The target is a DRBM domain-containing protein from Rhizoctonia solani.

Target sequence: MPSPYKFVDPRIKPYSAQLQECSERHKFELESKSTTKKENGYDVHEFYFIVNGIAYTQYMAISSTLKEAKNKAAGFIISSGVLEQFTG

Starting nanobody, numbered sequentially along the chain: EVQLVESGGGQVETGGSLRLSCQASGSSFSLYSHAWFRQRPGKEREFVATISSVGGLTTYGSSVKGRFTISRDNAKSTVYLQMNSLKPEDTAVYYCYAAYGGRTSWGQGTQVTVSS

The predicted pose of the binder on its target:
């Protein structure tokens, strides 16, 4: 049984990278859904994660770039406590 | 169908504070994720802050982190943006955005002007 993944400051490693590493260590499925809305020369990205087949739309993040939306949604999942059931 | 109306914009001096409100009309407010975007003069609309539909989880654009706070009150169907320590570069039209299940809506925008 692997030791629990330790999350660190996102300035050291982006939350999306940490979430992927956590899923590999603890062997849970990690998928995602993104939607891009194009508005008069700018983009809005909506992003949420699907963890072991459960869509966490309540933890959707919204941002100007896909990369930001993904990292912000990962931060929401990490902060929500959802992952404790898989890492403990 | 969700309609969003922003208010609370205005003129304020550098270092001042302002609170924007985004009033939503329509059903199912609590299911929506919300965000604020802004458009500075001559720039593209850019992300400011977002709040999750559950748990009140928030995150911010790097230029406003630590100064701005997004919050929501589901009972009043309202999203807020508390803006502290305002700078001239925060001068912009601020837009409220809502999303749920493929449905999206924008507010009309409210002008914030920060004078030197």
């Amino acid at each position: 049984m692997p030791s629990p993944y330790k999350f660190v400051d996102p300035r050291i490693k982006p939350y999306s990278a940490q979430l992927q590493e956590c899923s590999e260590r603890h062997k849970f499925e990690l998928e995602s859904k993104s939607t891009t809305k194009k508005e008069n020369g700018y983009d809005v990205h909506e992003f949420y994660f699907i963890v072991n087949g459960i869509a966490y739309t309540q933890y959707m993040a919204i941002s100007s770039t896909l990369k930001e939306a993904k990292n912000k949604a990962a931060g929401f999942i990490i902060s929500s406590g959802v992952l404790e059931q898989f890492t403990g | 169908e969700v309609q969003l109306v922003e208010s609370g914009g205005g003129q304020v001096e550098t270092g001042g504070s302002l609170r924007l409100s985004c009033q939503a009309s329509g059903s199912s407010f609590s299911l929506y994720s919300h965000a604020w975007f802004r458009q500075r003069p001559g720039k593209e609309r850019e992300f400011v802050a977002t709040i999750s539909s559950v748990g009140g989880l928030t995150t911010y654009g790097s230029s406003v982190k630590g100064r701005f706070t997004i919050s929501r009150d589901n009972a009043k169907s309202t999203v807020y943006l508390q803006m502290n320590s305002l700078k001239p570069e925060d001068t912009a039209v601020y837009y409220c955005y809502a999303a749920y299940g493929g449905r999206t809506s924008w507010g009309q925008g409210t002008q914030v002007t920060v004078s030197s």

All structures and binding outcomes described here are computed predictions, and none has been measured.

## Step 1: S53E

The S53E variant is predicted to bind far worse and is dropped. In the binder's CDR2 loop, Ser53 hydrogen-bonds to the backbone of target Gln58 through both its own backbone and its hydroxyl. Glutamate has no such hydroxyl, which may be why the variant finds no reliable binding position.

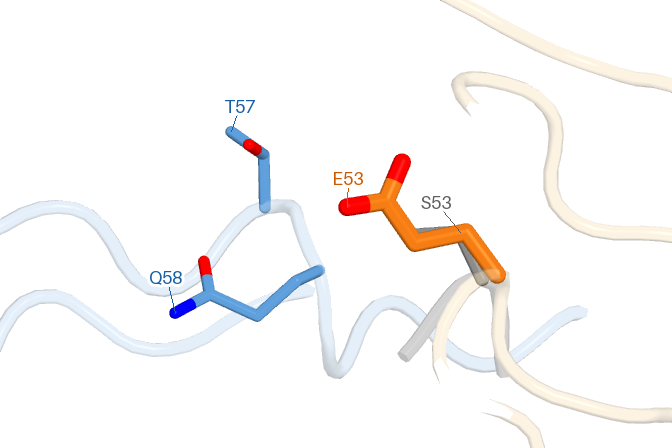
S53E overlaid on the earlier pose, with the old side chain gray, the new one orange, and target Thr57 and Gln58 blue. These views use one predicted model apiece and draw its polar contacts as dashes; some don't hold up in repeat predictions, and the text doesn't count them.

## Step 2: S52D

Against the target, S52D is predicted to perform far worse than the best design so far, still the starting nanobody. Ser52 in CDR2 rests against target Tyr59 and Phe76. The variant cannot be placed with confidence, but burying a charge beside these aromatic rings would probably be costly.

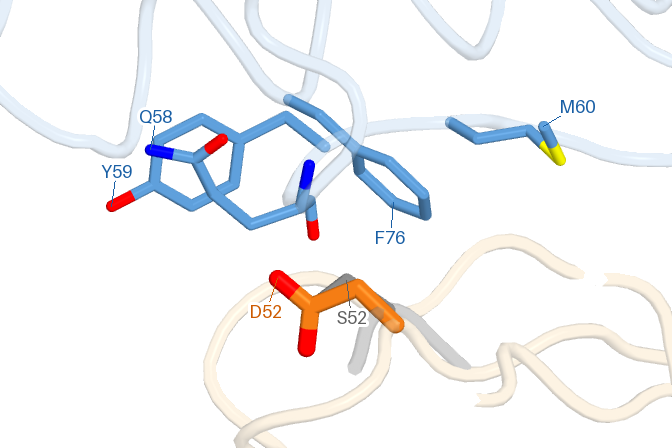
S52D overlaid on the earlier pose, near target Tyr59 and Phe76.

## Step 3: A35L

If the binder takes on A35L, its engagement with the target is expected to be severely impaired. The methyl group of Ala35, in CDR1, touches target Ile62. With leucine no dependable complex emerges, which suggests there is little room for a longer side chain.

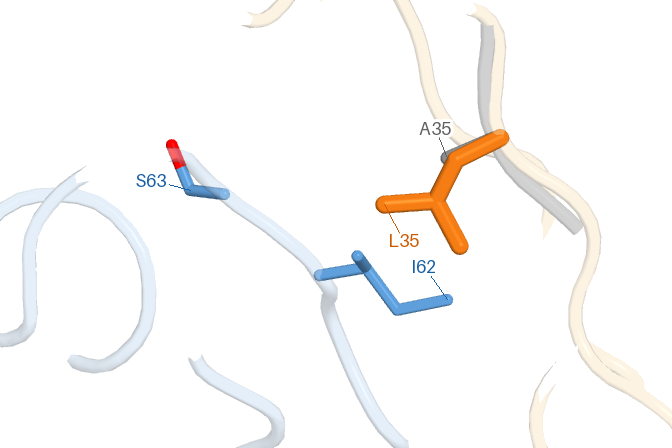
A35L overlaid on the earlier pose, near target Ile62 and Ser63.

## Step 4: A35I

The predicted outcome of A35I is a large loss of binding. Alanine's contact with target Ile62 again gives way to an uncertain arrangement. Leucine and isoleucine are both hydrophobic but branch at different points, so their shared bulk is the likelier problem.

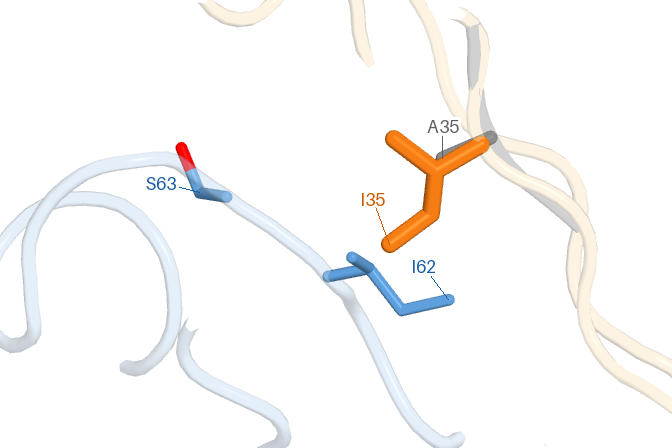
A35I overlaid on the earlier pose, beside target Ile62 and Ser63.

## Step 5: S33D

The S33D variant binds far worse in the model and is set aside. Ser33 in CDR1 only grazes target Thr57, Met60 and Ile62. Aspartate leaves the binder without a settled position, perhaps because it brings size and charge to a largely nonpolar patch.

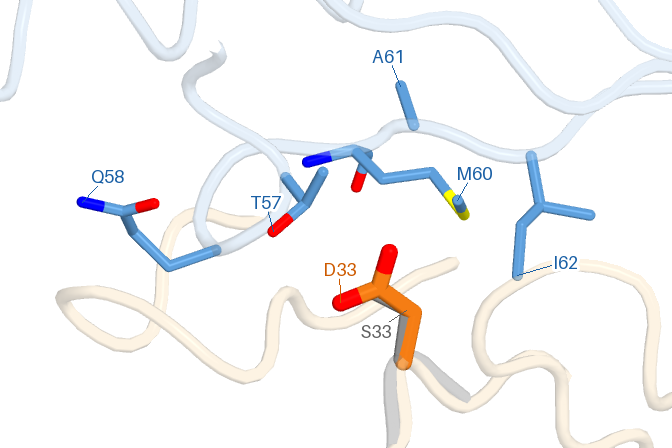
S33D overlaid on the earlier pose, near target Thr57, Met60 and Ile62.

## Step 6: Y97F

Y97F is computed to perform far worse than the best design so far. Tyr97 in CDR3 lies against target Val44 and Ile62 and hydrogen-bonds to target Glu46. Phenylalanine removes only the hydroxyl, yet the complex becomes uncertain, implying that this hydrogen bond matters.

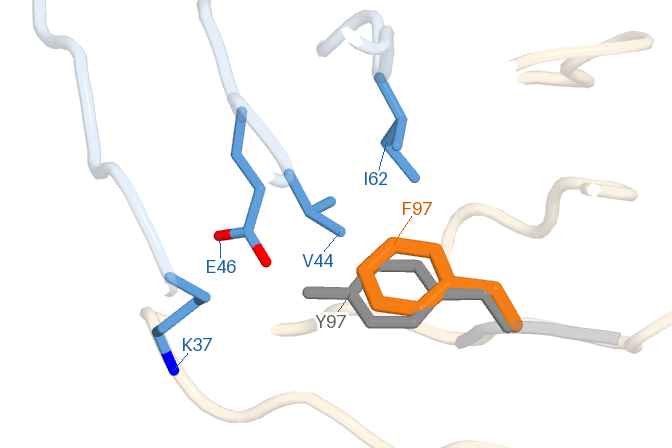
Y97F overlaid on the earlier pose, near target Val44, Glu46 and Ile62.

## Step 7: S33M

With S33M, engagement is expected to be greatly weakened. Serine's light touch on target Thr57, Met60 and Ile62 is replaced by no trustworthy contacts. Methionine suits nonpolar neighbors chemically, so its length may be the obstacle.

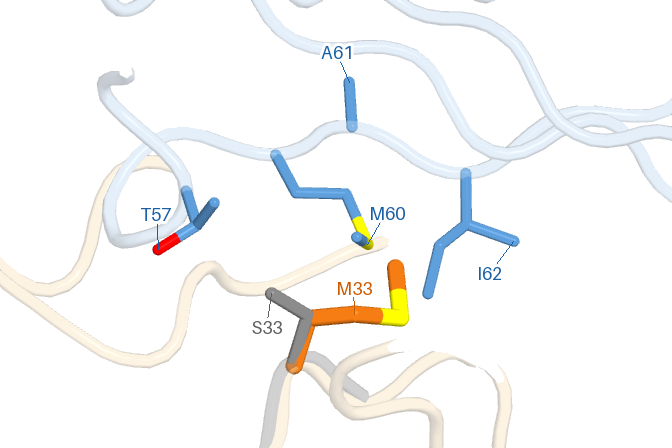
S33M overlaid on the earlier pose, beside target Thr57, Met60 and Ile62.

## Step 8: S52Y

The modelled outcome of S52Y is a large loss. Tyrosine could in principle stack with target Tyr59 and Phe76, but no convincing complex forms. The binder's small serine already reaches both rings, so another ring probably crowds them.

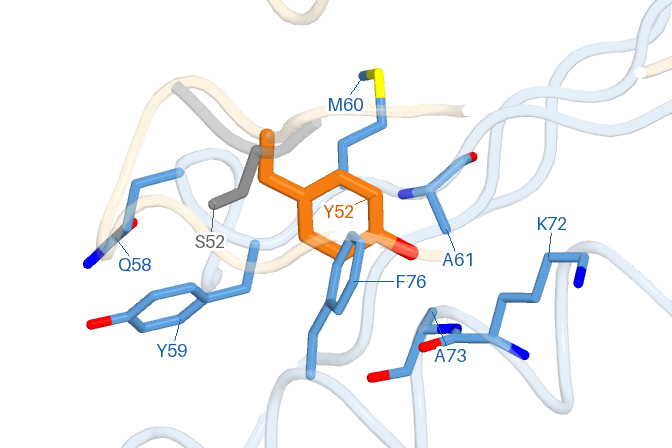
S52Y overlaid on the earlier pose, near target Tyr59, Met60 and Phe76.

## Step 9: L57V

The L57V variant is discarded, with far weaker predicted binding. Leu57 in CDR2 nestles against target Tyr59, Phe76 and Ser80. The shorter valine may be unable to span this patch, although the variant's placement is too uncertain to tell.

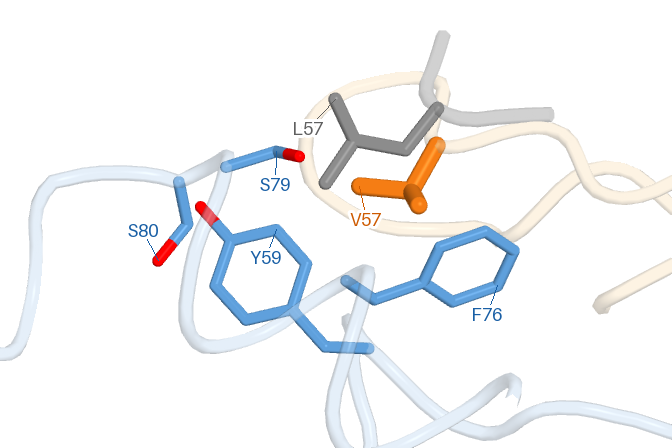
L57V overlaid on the earlier pose, near target Tyr59, Phe76 and Ser80.

## Step 10: T50Y

Against the target, T50Y is predicted to fare far worse than the best design so far. Thr50 in CDR2 sits against target Phe76. Tyrosine gives no well-defined complex, plausibly because its ring needs more space than the compact threonine occupies.

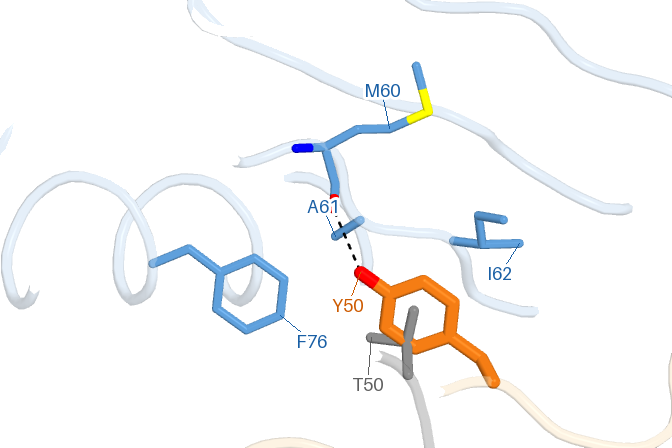
T50Y with target Met60, Ile62 and Phe76.

## Step 11: L57I

If the binder carries L57I, its engagement is expected to suffer badly. Isoleucine matches leucine in size and hydrophobicity, yet does not reliably reproduce its fit against target Tyr59, Phe76 and Ser80. Like valine, it branches next to the backbone, so shape appears to matter here.

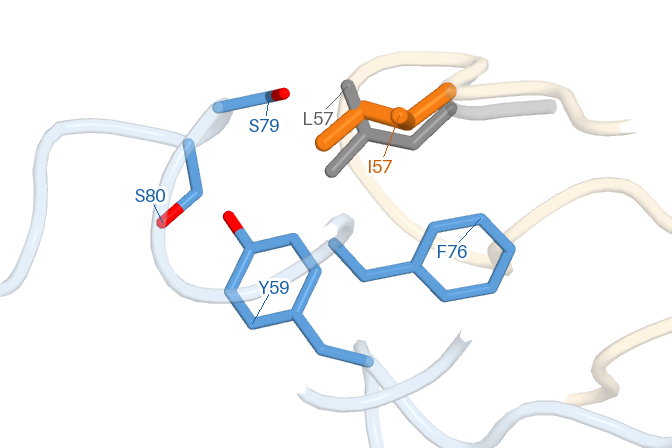
L57I with target Tyr59, Phe76 and Ser80.

## Step 12: A99L

The computed result of A99L is a steep loss of binding. Ala99 in CDR3 touches target Glu46, whereas the leucine variant has no dependable placement. A larger nonpolar group might crowd that glutamate, which is also the partner of binder Tyr97.

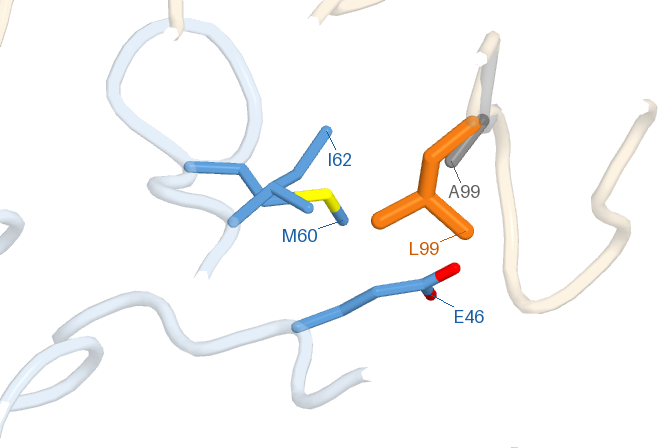
A99L overlaid on the earlier pose, near target Glu46, Met60 and Ile62.

## Step 13: G55D

The G55D variant is predicted to bind far worse and is not kept. Gly55 in CDR2 has no consistent target contact and the variant's position is unresolved, so contacts do not explain the result. Glycine may permit a loop conformation that other residues strain.

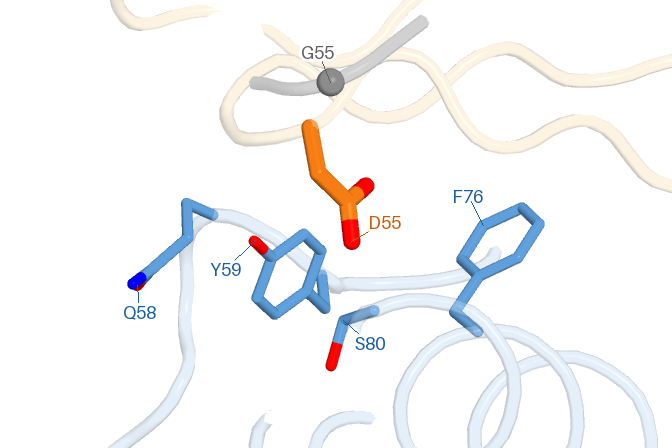
G55D overlaid on the earlier pose, near target Gln58, Tyr59 and Ser80.

## Step 14: S33A

S33A is predicted to perform far better than the best design so far, and the swap is carried forward. Where serine merely brushes target Thr57, Met60 and Ile62, alanine packs against Met60. Removing the hydroxyl probably spares the cost of burying a polar group, without adding the bulk of aspartate or methionine.

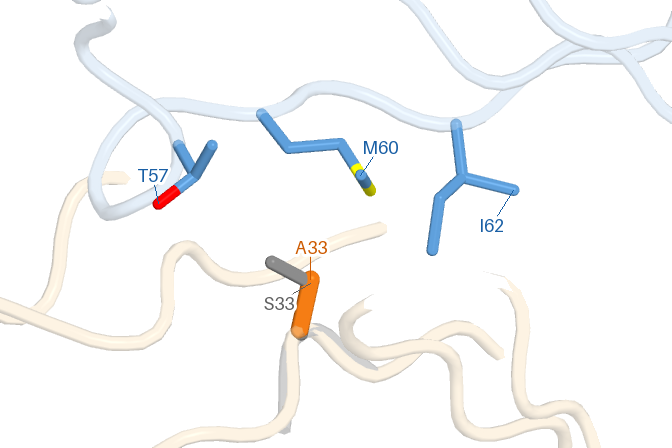
S33A with target Thr57, Met60 and Ile62.

## Step 15: T104S

If the binder also takes on T104S, its engagement is expected to be enhanced, and this swap joins S33A in the best design so far. Thr104 in CDR3 leans on target Lys37, while serine hydrogen-bonds to it. Losing the methyl group may free the hydroxyl to turn toward the lysine's amino group.

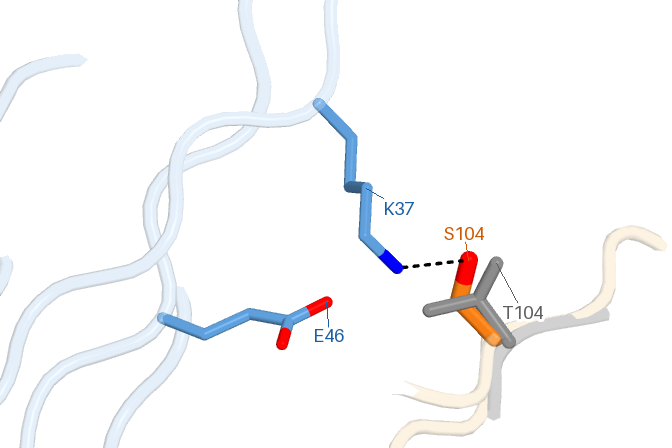
T104S with target Lys37 and Glu46.

## Step 16: G55L

The predicted outcome of G55L is a large loss. Leucine reaches target Tyr59 and Ser80 where glycine makes no lasting contact, so the contacts alone do not account for the decline. Taken with G55D, this suggests that the loop's need for glycine outweighs any added packing.

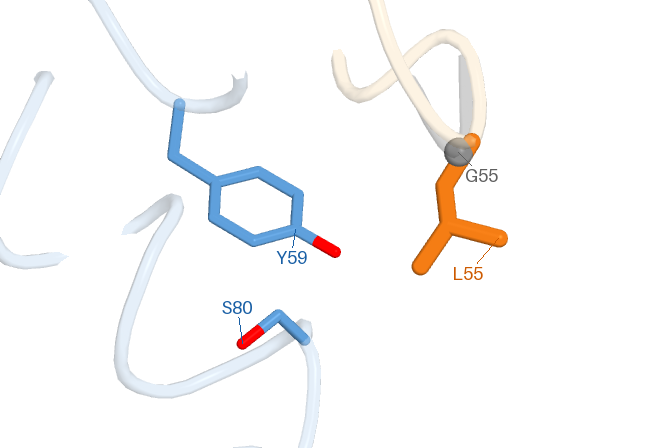
G55L with target Tyr59 and Ser80.

## Step 17: A33V

The A33V variant binds far worse in the model, so alanine stays. In the best design so far, Ala33 touches target Met60 and Ile62, and valine does too. Elsewhere, binder Ser104 gains packing against target Lys37, but binder Val54 loses a backbone hydrogen bond to target Gln58, and binder Ala99 loses contact with target Glu46. The extra bulk seems to shift the binder and disturb other parts of the interface.

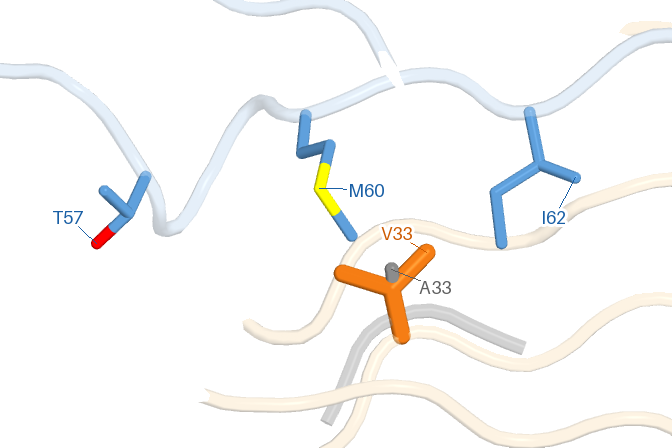
A33V with target Thr57, Met60 and Ile62.

## Step 18: Y97M

Against the target, Y97M is computed to do far worse than the best design so far. No reliable arrangement replaces tyrosine's contacts with target Val44, Ile62 and Glu46. Methionine, like phenylalanine, cannot donate a side-chain hydrogen bond to the glutamate, supporting the inference that hydrophobic packing alone is insufficient.

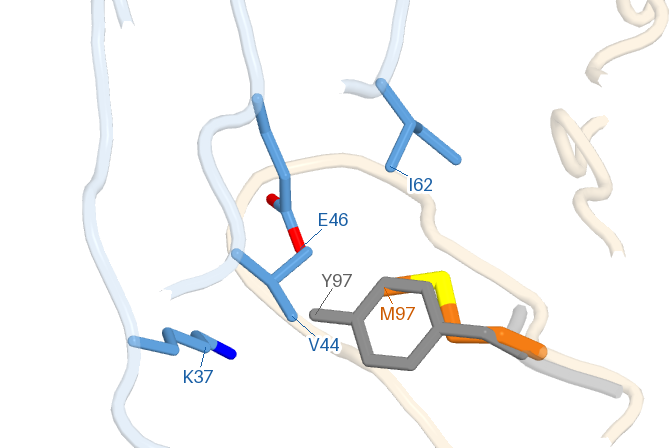
Y97M with target Val44, Glu46 and Ile62.

## Step 19: S52T

With S52T, engagement is expected to be impaired, so serine is retained. Threonine keeps the contacts with target Tyr59 and Phe76, but the backbone hydrogen bond between binder Val54 and target Gln58 disappears. Even one added methyl group may nudge CDR2 out of alignment.

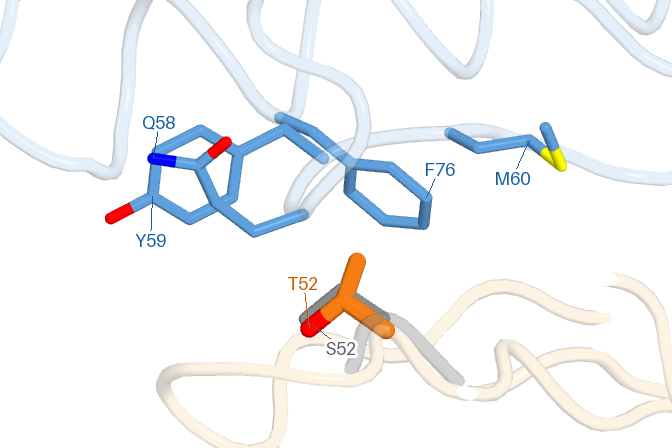
S52T with target Gln58, Tyr59 and Phe76.

## The resulting design

The best design overall carries S33A and T104S. It has a confidently modelled interface and is predicted to bind far better than the starting nanobody.

Final sequence: EVQLVESGGGQVETGGSLRLSCQASGSSFSLYAHAWFRQRPGKEREFVATISSVGGLTTYGSSVKGRFTISRDNAKSTVYLQMNSLKPEDTAVYYCYAAYGGRSSWGQGTQVTVSS

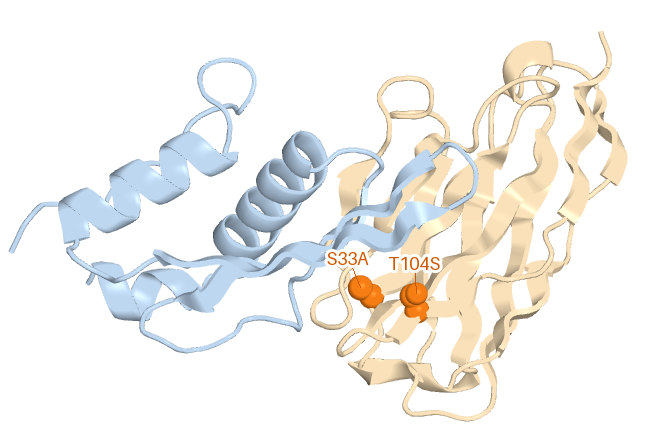
The whole final complex, with the target pale blue, the binder pale orange, and binder Ala33 and Ser104 as orange spheres.

## What this target wants from a binder

The predictions favor small side chains facing target Met60, Ile62 and Glu46, with alanine at binder positions 33, 35 and 99. Binder Tyr97 supplies both a ring for target Val44 and Ile62 and a hydroxyl for Glu46, while serine at binder position 104 suits target Lys37.

Around target Tyr59 and Phe76, they favor the binder's compact Thr50 and Ser52 and the particular shape of Leu57. Binder Ser53 and Val54 hydrogen-bond to the backbone of target Gln58, and binder Gly55 probably supports that loop geometry.

Other modelled contacts are untested by swaps. Binder Phe37, Phe47 and Trp106 together cover target Tyr42, Val44 and Ile62. Binder Arg45 hydrogen-bonds to target Tyr42, and binder Thr59 and the backbone of Tyr60 do so to target Lys72.

In the binder, the predictions disfavor extra bulk at positions 33, 35, 50, 52 and 99, acidic residues at 33, 52, 53 and 55, branching next to the backbone at 57, and loss of the hydroxyl at 97. Both predicted gains come from trimming a side chain, which suggests that this surface rewards a close fit more than added size.